The site on this bacterial EthD domain-containing protein posed a problem of mixed chemistry. Its largely helical surface set small nonpolar side chains, which offer little area to bury, among charged ones, which are costly to strip of water. A binder had to accommodate both at once.

Target sequence: MIKTIGLLTRKDDWTHEQFMKHWVEVHAPLAHAVPGLRRYVQNHIKGERTRADIPATEVAIDGIAELWFDDQAALEAAAQTPEMKALHADGAKFIGRIRSYVIDEKTVIG

Starting nanobody: QVQLQESGGGLVQPGGSLRLSCAASGSIFNVLILGWYRQAPGKQREPVAISRSDGSTRYAEPVKGRFTISRDNAQNKVYLQMNSLKPEDTAVYYCWLVLREDLDPSWGQGTQVTVSS

Predicted complex (target, then binder):
Amino acid sequence: MIKTIGLLTRKDDWTHEQFMKHWVEVHAPLAHAVPGLRRYVQNHIKGERTRADIPATEVAIDGIAELWFDDQAALEAAAQTPEMKALHADGAKFIGRIRSYVIDEKTVIG
Amino acid sequence: QVQLQESGGGLVQPGGSLRLSCAASGSIFNVLILGWYRQAPGKQREPVAISRSDGSTRYAEPVKGRFTISRDNAQNKVYLQMNSLKPEDTAVYYCWLVLREDLDPSWGQGTQVTVSS
């Protein structure tokens, strides 16, 4: 399994509520159709927690997307499909900023 | 925007079968993705089944082996054959589709499926 995480920030002229609604109602059905996408999780941010001993980052995030594929080849093959291209095109309608990471998961407590 | 109308819902005993139908107001031949979602009371809509433009399908885990999506391009209809129904399948079922040129999904009005003894 290979996992990616996207940190998503809404477009400036969208509210957080509009972002969350579009993400679950429009974007999620498109994701369901992507070939080879084994698991897709939308983390809808409900609030922030802060620590007095560690300054918060300045980057605002509206959502965290998690995607799993069998391997890098499956991810690259999915990227060529019309379903993934549609997903990305839809993302560009409501996501103003994104940073994505390839993740190596280390399970400490199962 | 394509208009969609579901039919075929109703009350059925556990273990029974239903076939849902969805009539589209236009050709579904060039639709990018079509499928079925469901929404149980107090829950969010969840995917059930999709059919891609190349004819391949995907099913949600709770319905695999029990539900079959199909389409009739000549009649512009989409079907969901539901077998071995369980009380957990009780929901409003919505058909939906996405056009290649317009990525906002079109949704039907929904049809109620109730599985109860």

Every structure and every change in binding described here was predicted by computation, and none was measured. Each mutant was compared with the template, the best design up to that point. Residues are numbered sequentially along each chain, without an antibody scheme, and all substitutions were in the binder.

## Mutant 1: L32I, I33F, R52E

In CDR1, L32 lay against target P82, and I33 against target A33 and E83. R52, in CDR2, hydrogen-bonded to the target's A33 backbone and touched its P35 and E83. The combination of L32I, I33F and R52E was far inferior by the score. No reliable binding mode emerged, and the blame could not be assigned to one substitution.

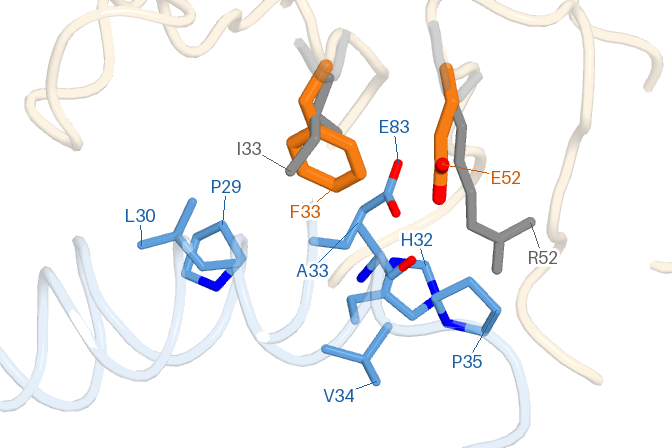
R52E and I33F are overlaid on the template's pose near target A33, P35 and E83, with old side chains gray, new ones orange and target residues blue. These views use one predicted model apiece and draw its polar contacts as dashes; only those that persist from model to model count as bonds in the text.

## Mutant 2: I50M

I50M replaced a CDR2 side chain resting on target H32 and A33. The substitution was predicted to be harmless, but was not adopted. Methionine kept both contacts, suggesting that a flexible nonpolar chain could stand in for a branched one.

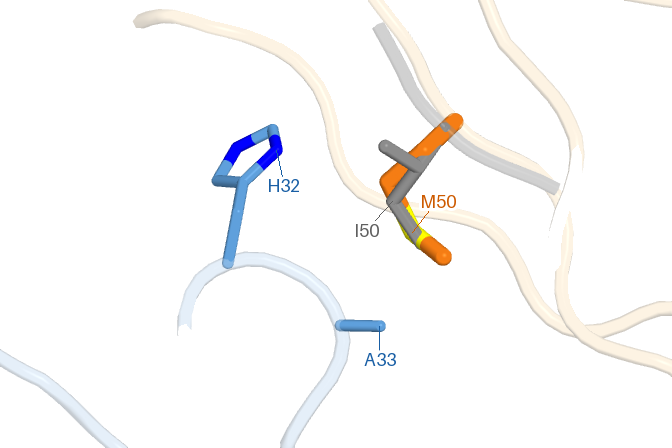
I50M is shown beside target H32 and A33.

## Mutant 3: P105E

P105E put a carboxylate in CDR3, where proline had touched target V26. Predicted affinity was about the same, and proline stayed. Glutamate reached target L30 as well as V26, but the cost of placing charge beside nonpolar groups may have offset the added contact.

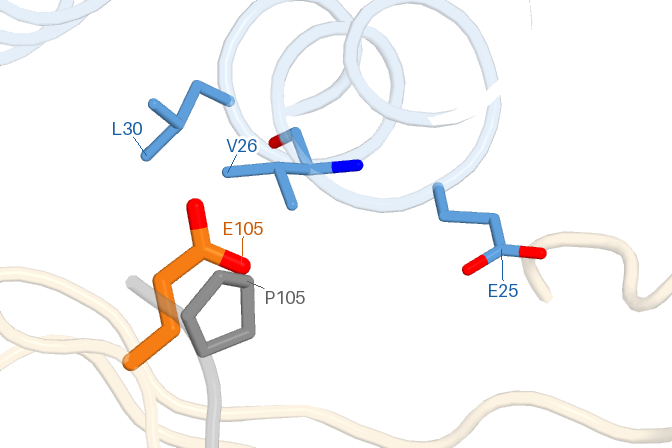
P105E is shown with target E25, V26 and L30.

## Mutant 4: I50Y

I50Y brought an aromatic ring to the isoleucine's place against target H32 and A33. It was predicted to be harmful. Tyrosine hydrogen-bonded to H32 but left A33. Although binder S53 gained a bond to target E83, binder I33 and R52 lost touch with that residue, and binder R58 lost its bond to the target's H32 backbone. The ring was probably too bulky here.

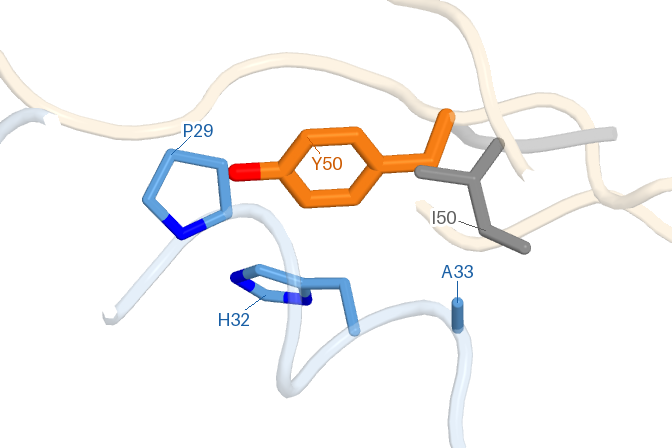
I50Y is shown with target P29, H32 and A33.

## Mutant 5: R52L

R52L removed the arginine that bonded to the target's A33 backbone and lay along its P35 and E83. Predicted affinity was lower. Leucine, which has no side-chain hydrogen-bond donor, merely touched A33, and neighboring contacts shifted or disappeared. Both the arginine's bond and its reach may have mattered.

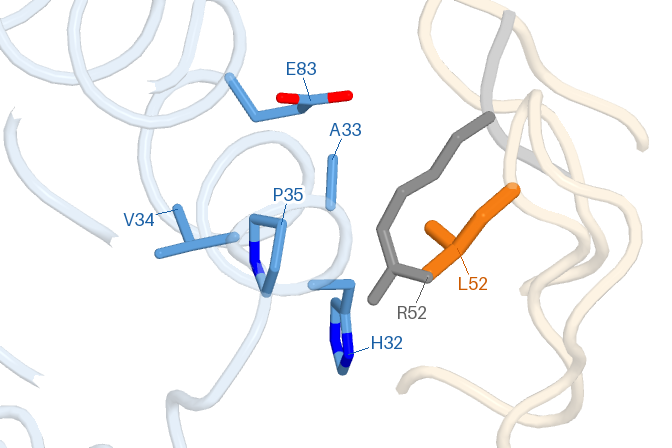
R52L is shown near target A33, P35 and E83.

## Mutant 6: R52N

R52N placed a short polar group where arginine had spanned target A33, P35 and E83. The mutant was inferior by the score. Asparagine preserved the bond to the A33 backbone but reached neither P35 nor E83, and new bonds from binder S53 to E83 did not compensate. The backbone bond alone was apparently insufficient.

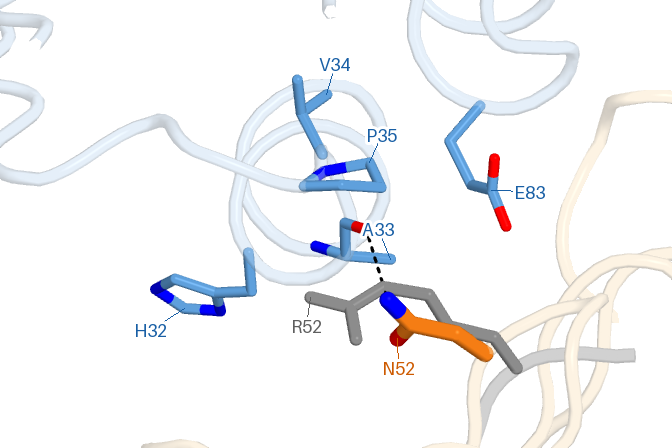
R52N is shown near target A33, P35 and E83.

## Mutant 7: L32R

L32R introduced positive charge where leucine met target P82. Predicted affinity was much lower. The complex could not be modelled with confidence, so no contacts explained the loss, although a long cationic chain may have been a poor partner for the proline ring.

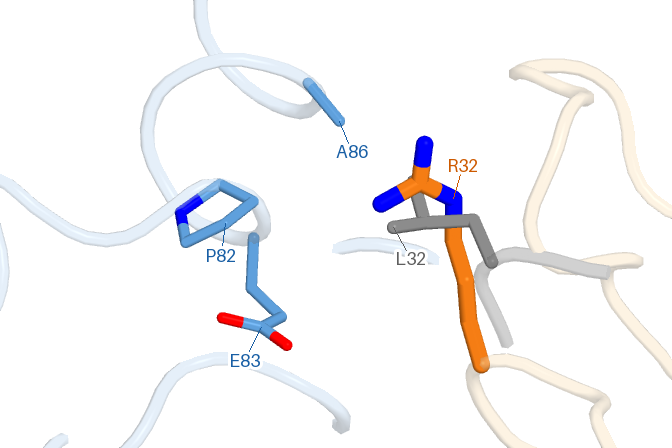
L32R is shown with target P82, E83 and A86.

## Mutant 8: L32E, R58L, L103G

L32E, R58L and L103G altered all three CDRs. L32 had touched target P82, R58 had bonded to the backbone of target H32, V34 and L37, and L103 had covered target A86, A89 and D90. Together they were predicted to be harmless, and the template was retained.

The binder shifted. Its E32 and L58 only grazed the target, while its G103 backbone bonded to target K93, and its Y37 and S53 bonded to target P29 and E83, respectively. These gains may have balanced the losses, so no substitution was shown to be harmless alone.

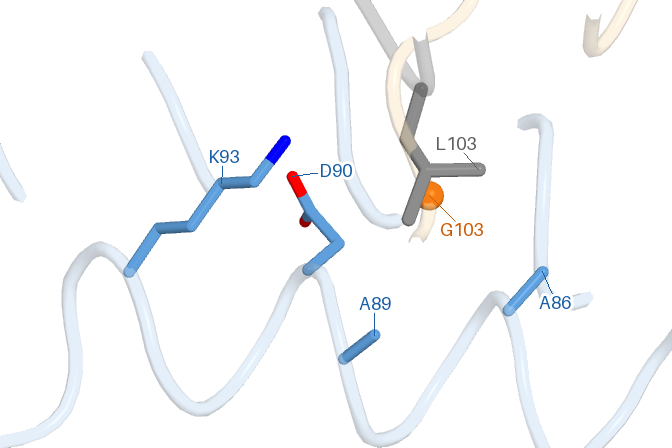
L103G is shown with target A86, A89, D90 and K93.

## Mutant 9: L32G

L32G deleted the side chain lying on target P82. This was predicted to be harmful. Glycine made no lasting contact, and a new bond from the binder's S53 backbone to target E83 fell short of compensating. Lost nonpolar contact or a looser loop could have been responsible.

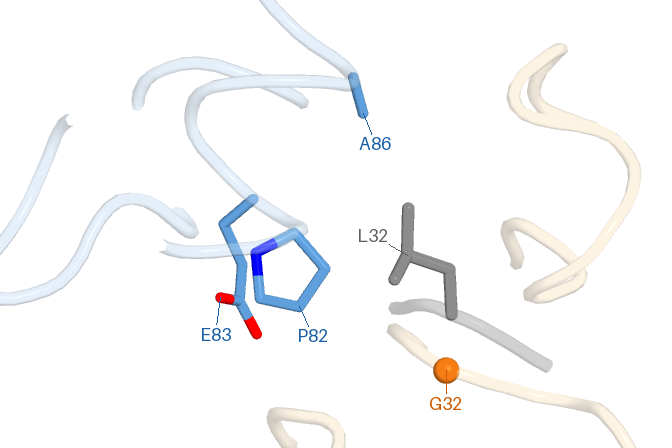
L32G is shown with target P82, E83 and A86.

## Mutant 10: I33H

I33H exchanged the aliphatic group against target A33 and E83 for a polar ring. By the score, the mutant was far inferior. It had no dependable pose, like the mutant containing I33F, which hinted that a ring fitted poorly here.

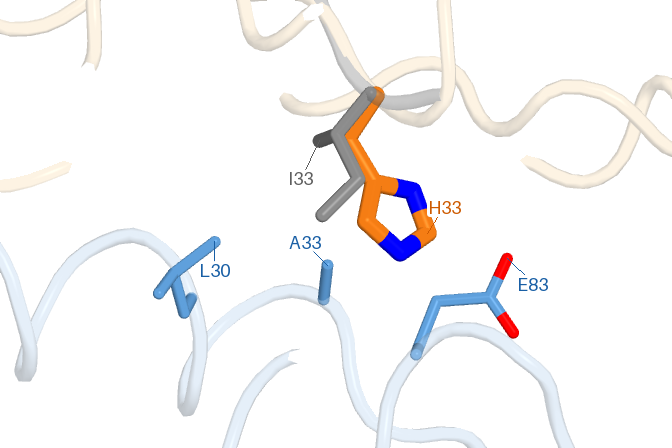
I33H is overlaid on the template's pose beside target L30, A33 and E83.

## Mutant 11: P105Q

P105Q put a neutral amide in place of the proline touching target V26. Predicted affinity was higher, and the mutant became the template. Glutamine hydrogen-bonded to the V26 backbone and lay against target L30, while binder Y37 gained a bond to the backbone of target P29. Glutamate had also reached L30 without benefit, so the likely advantage was an uncharged group able to donate a hydrogen bond to a carbonyl.

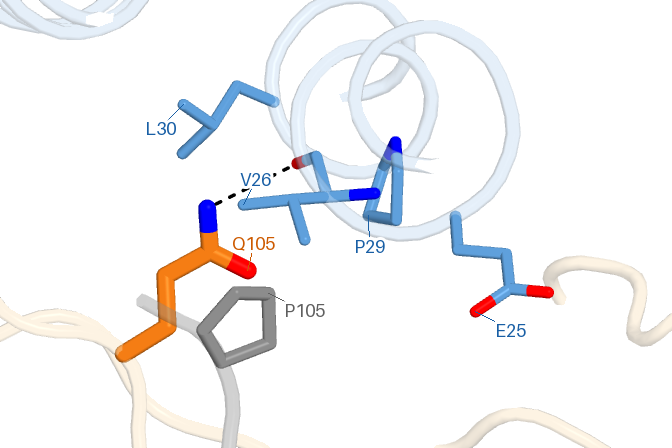
P105Q is shown with target E25, V26, P29 and L30.

## Mutant 12: L32F

L32F enlarged the nonpolar side chain on target P82. Predicted affinity was essentially unchanged, and leucine remained. Phenylalanine spread across target P82, E83 and A86, but binder I33 lost contact with E83, so the ring may simply have redistributed the packing.

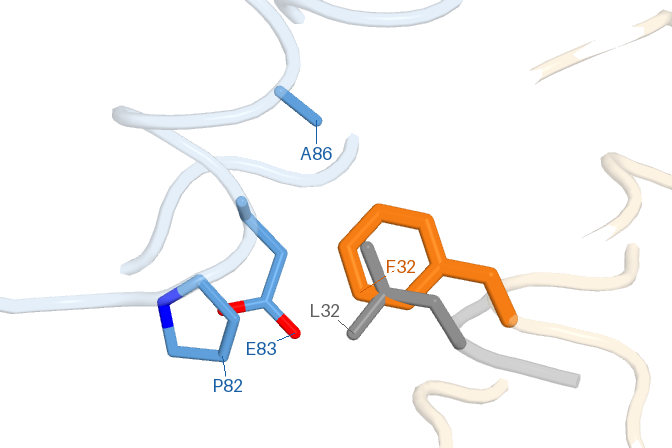
L32F is shown with target P82, E83 and A86.

## Mutant 13: L103Y

L103Y replaced a CDR3 leucine that, in this template, touched only target A86. The mutant was superior by the score and was carried forward. Tyrosine covered target K85, A86 and A89. Alanines leave a helix face fairly flat, which probably suited a broad ring.

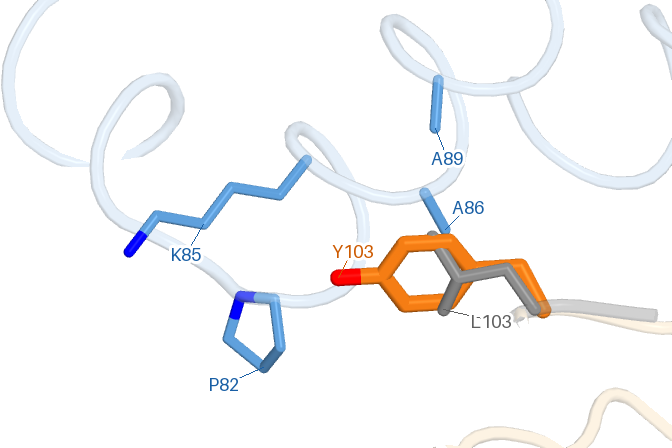
L103Y is shown with target P82, K85, A86 and A89.

## Mutant 14: V31I, L32M, D104N

V31I, L32M and D104N came together. In this template L32 touched target P82 and E83, whereas V31 and D104 had no stable partner, although D104 had formed a salt bridge with target K93 in the starting design. The set was predicted to be helpful and entered the template.

Binder I31 made no persistent contact, M32 rested on target P82, and N104 hydrogen-bonded to target K93. Binder S53 also gained bonds to target E83, and binder Y37 reached target H32. The amide may have avoided the repulsion from target D90 that aspartate faced at the start, but no mutant isolated its contribution.

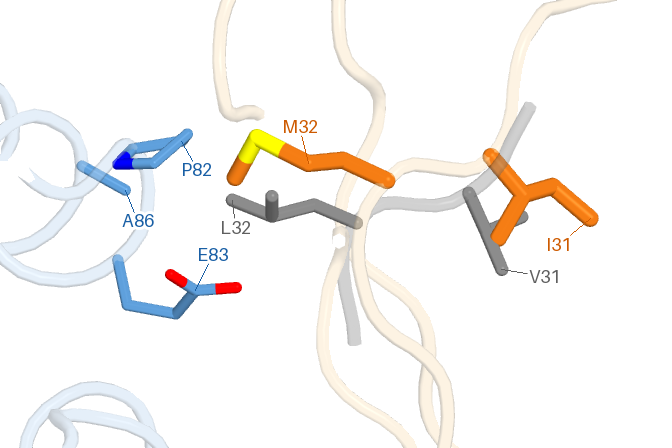
L32M and V31I are shown with target P82, E83 and A86.

## Mutant 15: R100E

R100E reversed the charge of a CDR3 residue with no sustained target contact. It was neutral by the score and was not kept. Glutamate likewise found no partner, consistent with a position outside the interface.

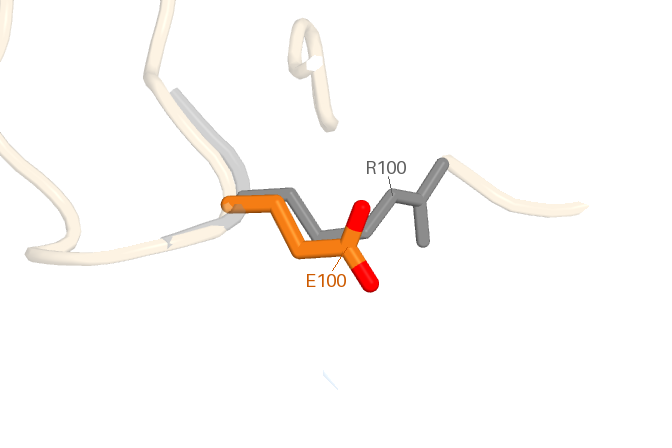
R100E is shown with no target residue close enough to be drawn.

## Mutant 16: S53A

S53A removed the hydroxyl from a CDR2 serine that bonded to target E83 through both side chain and backbone. The change was predicted to be harmless, though serine was retained. Alanine preserved the backbone bond, and binder R45 gained one to the backbone of target E25. The hydroxyl seemed dispensable.

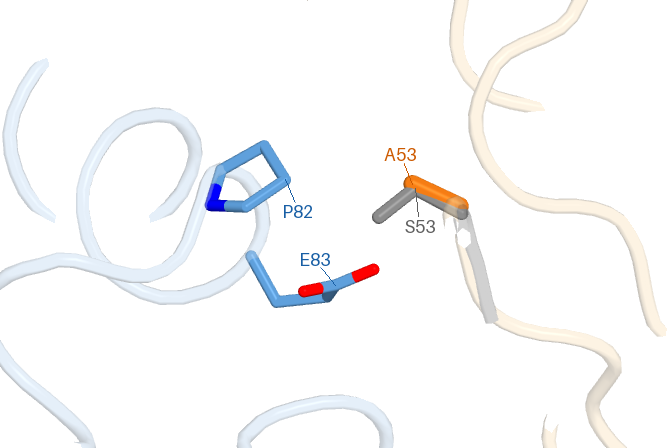
S53A is shown beside target P82 and E83.

## Mutant 17: Y103F

Y103F took the hydroxyl off the ring covering target K85, A86 and A89. Predicted affinity held level, and the template stood. Phenylalanine made the same contacts, implying that tyrosine's benefit had come from its ring.

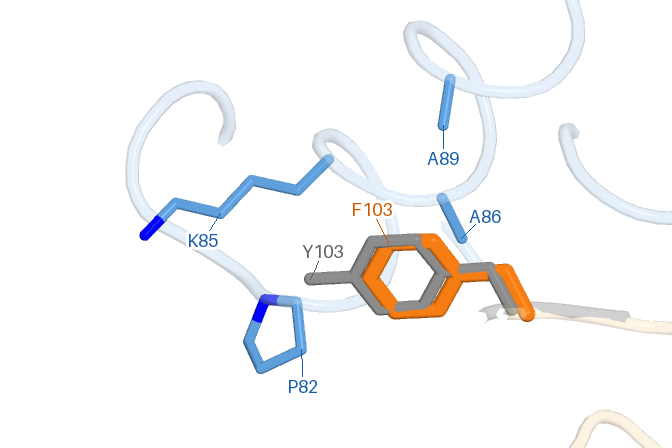
Y103F is shown with target P82, K85, A86 and A89.

## Mutant 18: V98S

V98S put a smaller, polar residue in CDR3 where valine met target L30. It was predicted to be very harmful. No trustworthy pose remained to inspect, but the loss of a sheltered hydrophobic contact was a plausible cause.

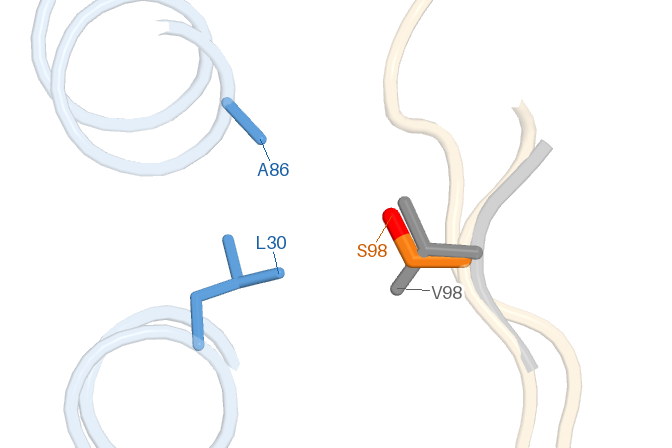
V98S is overlaid on the template's pose with target L30 and A86.

## The final design and the preferences of the site

Mutant 14 was the best overall. It carried V31I, L32M, L103Y, D104N and P105Q, had a confidently modelled interface, and was far superior to the starting nanobody by the score.

Final sequence: QVQLQESGGGLVQPGGSLRLSCAASGSIFNIMILGWYRQAPGKQREPVAISRSDGSTRYAEPVKGRFTISRDNAQNKVYLQMNSLKPEDTAVYYCWLVLREDYNQSWGQGTQVTVSS

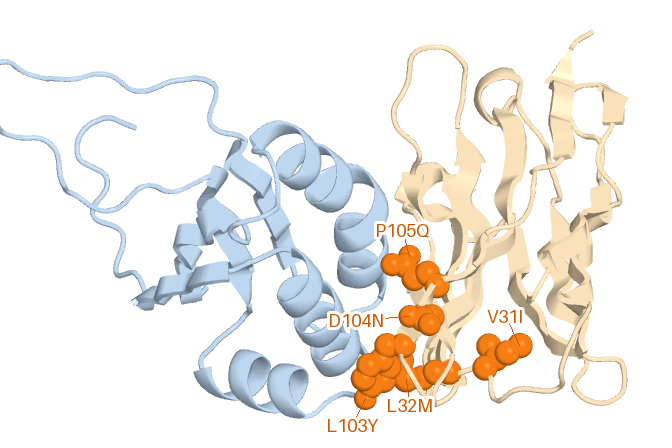
The final complex is shown with the target pale blue, the binder pale orange and the side chains that differ from the start as orange spheres.

The predictions favored nonpolar cover for the target's helices: binder W96 and V98 on target L30, aliphatic chains at binder positions 33 and 50 around target A33, and a sizeable nonpolar residue at binder position 32 on target P82. They also favored an aromatic ring at binder position 103, across target K85, A86 and A89. The framework residues Y37, P47 and W107 added contacts around target P29 and H32 but, like W96, were never varied.

The preferred polar groups bonded to the target's backbone, the long R52 at target A33 and the neutral Q105 at target V26. Binder N104 paired with target K93, though it was tested only in combination. The predictions argued against rings at binder positions 33 and 50, shorter chains at 52, arginine or glycine at 32, and serine at 98.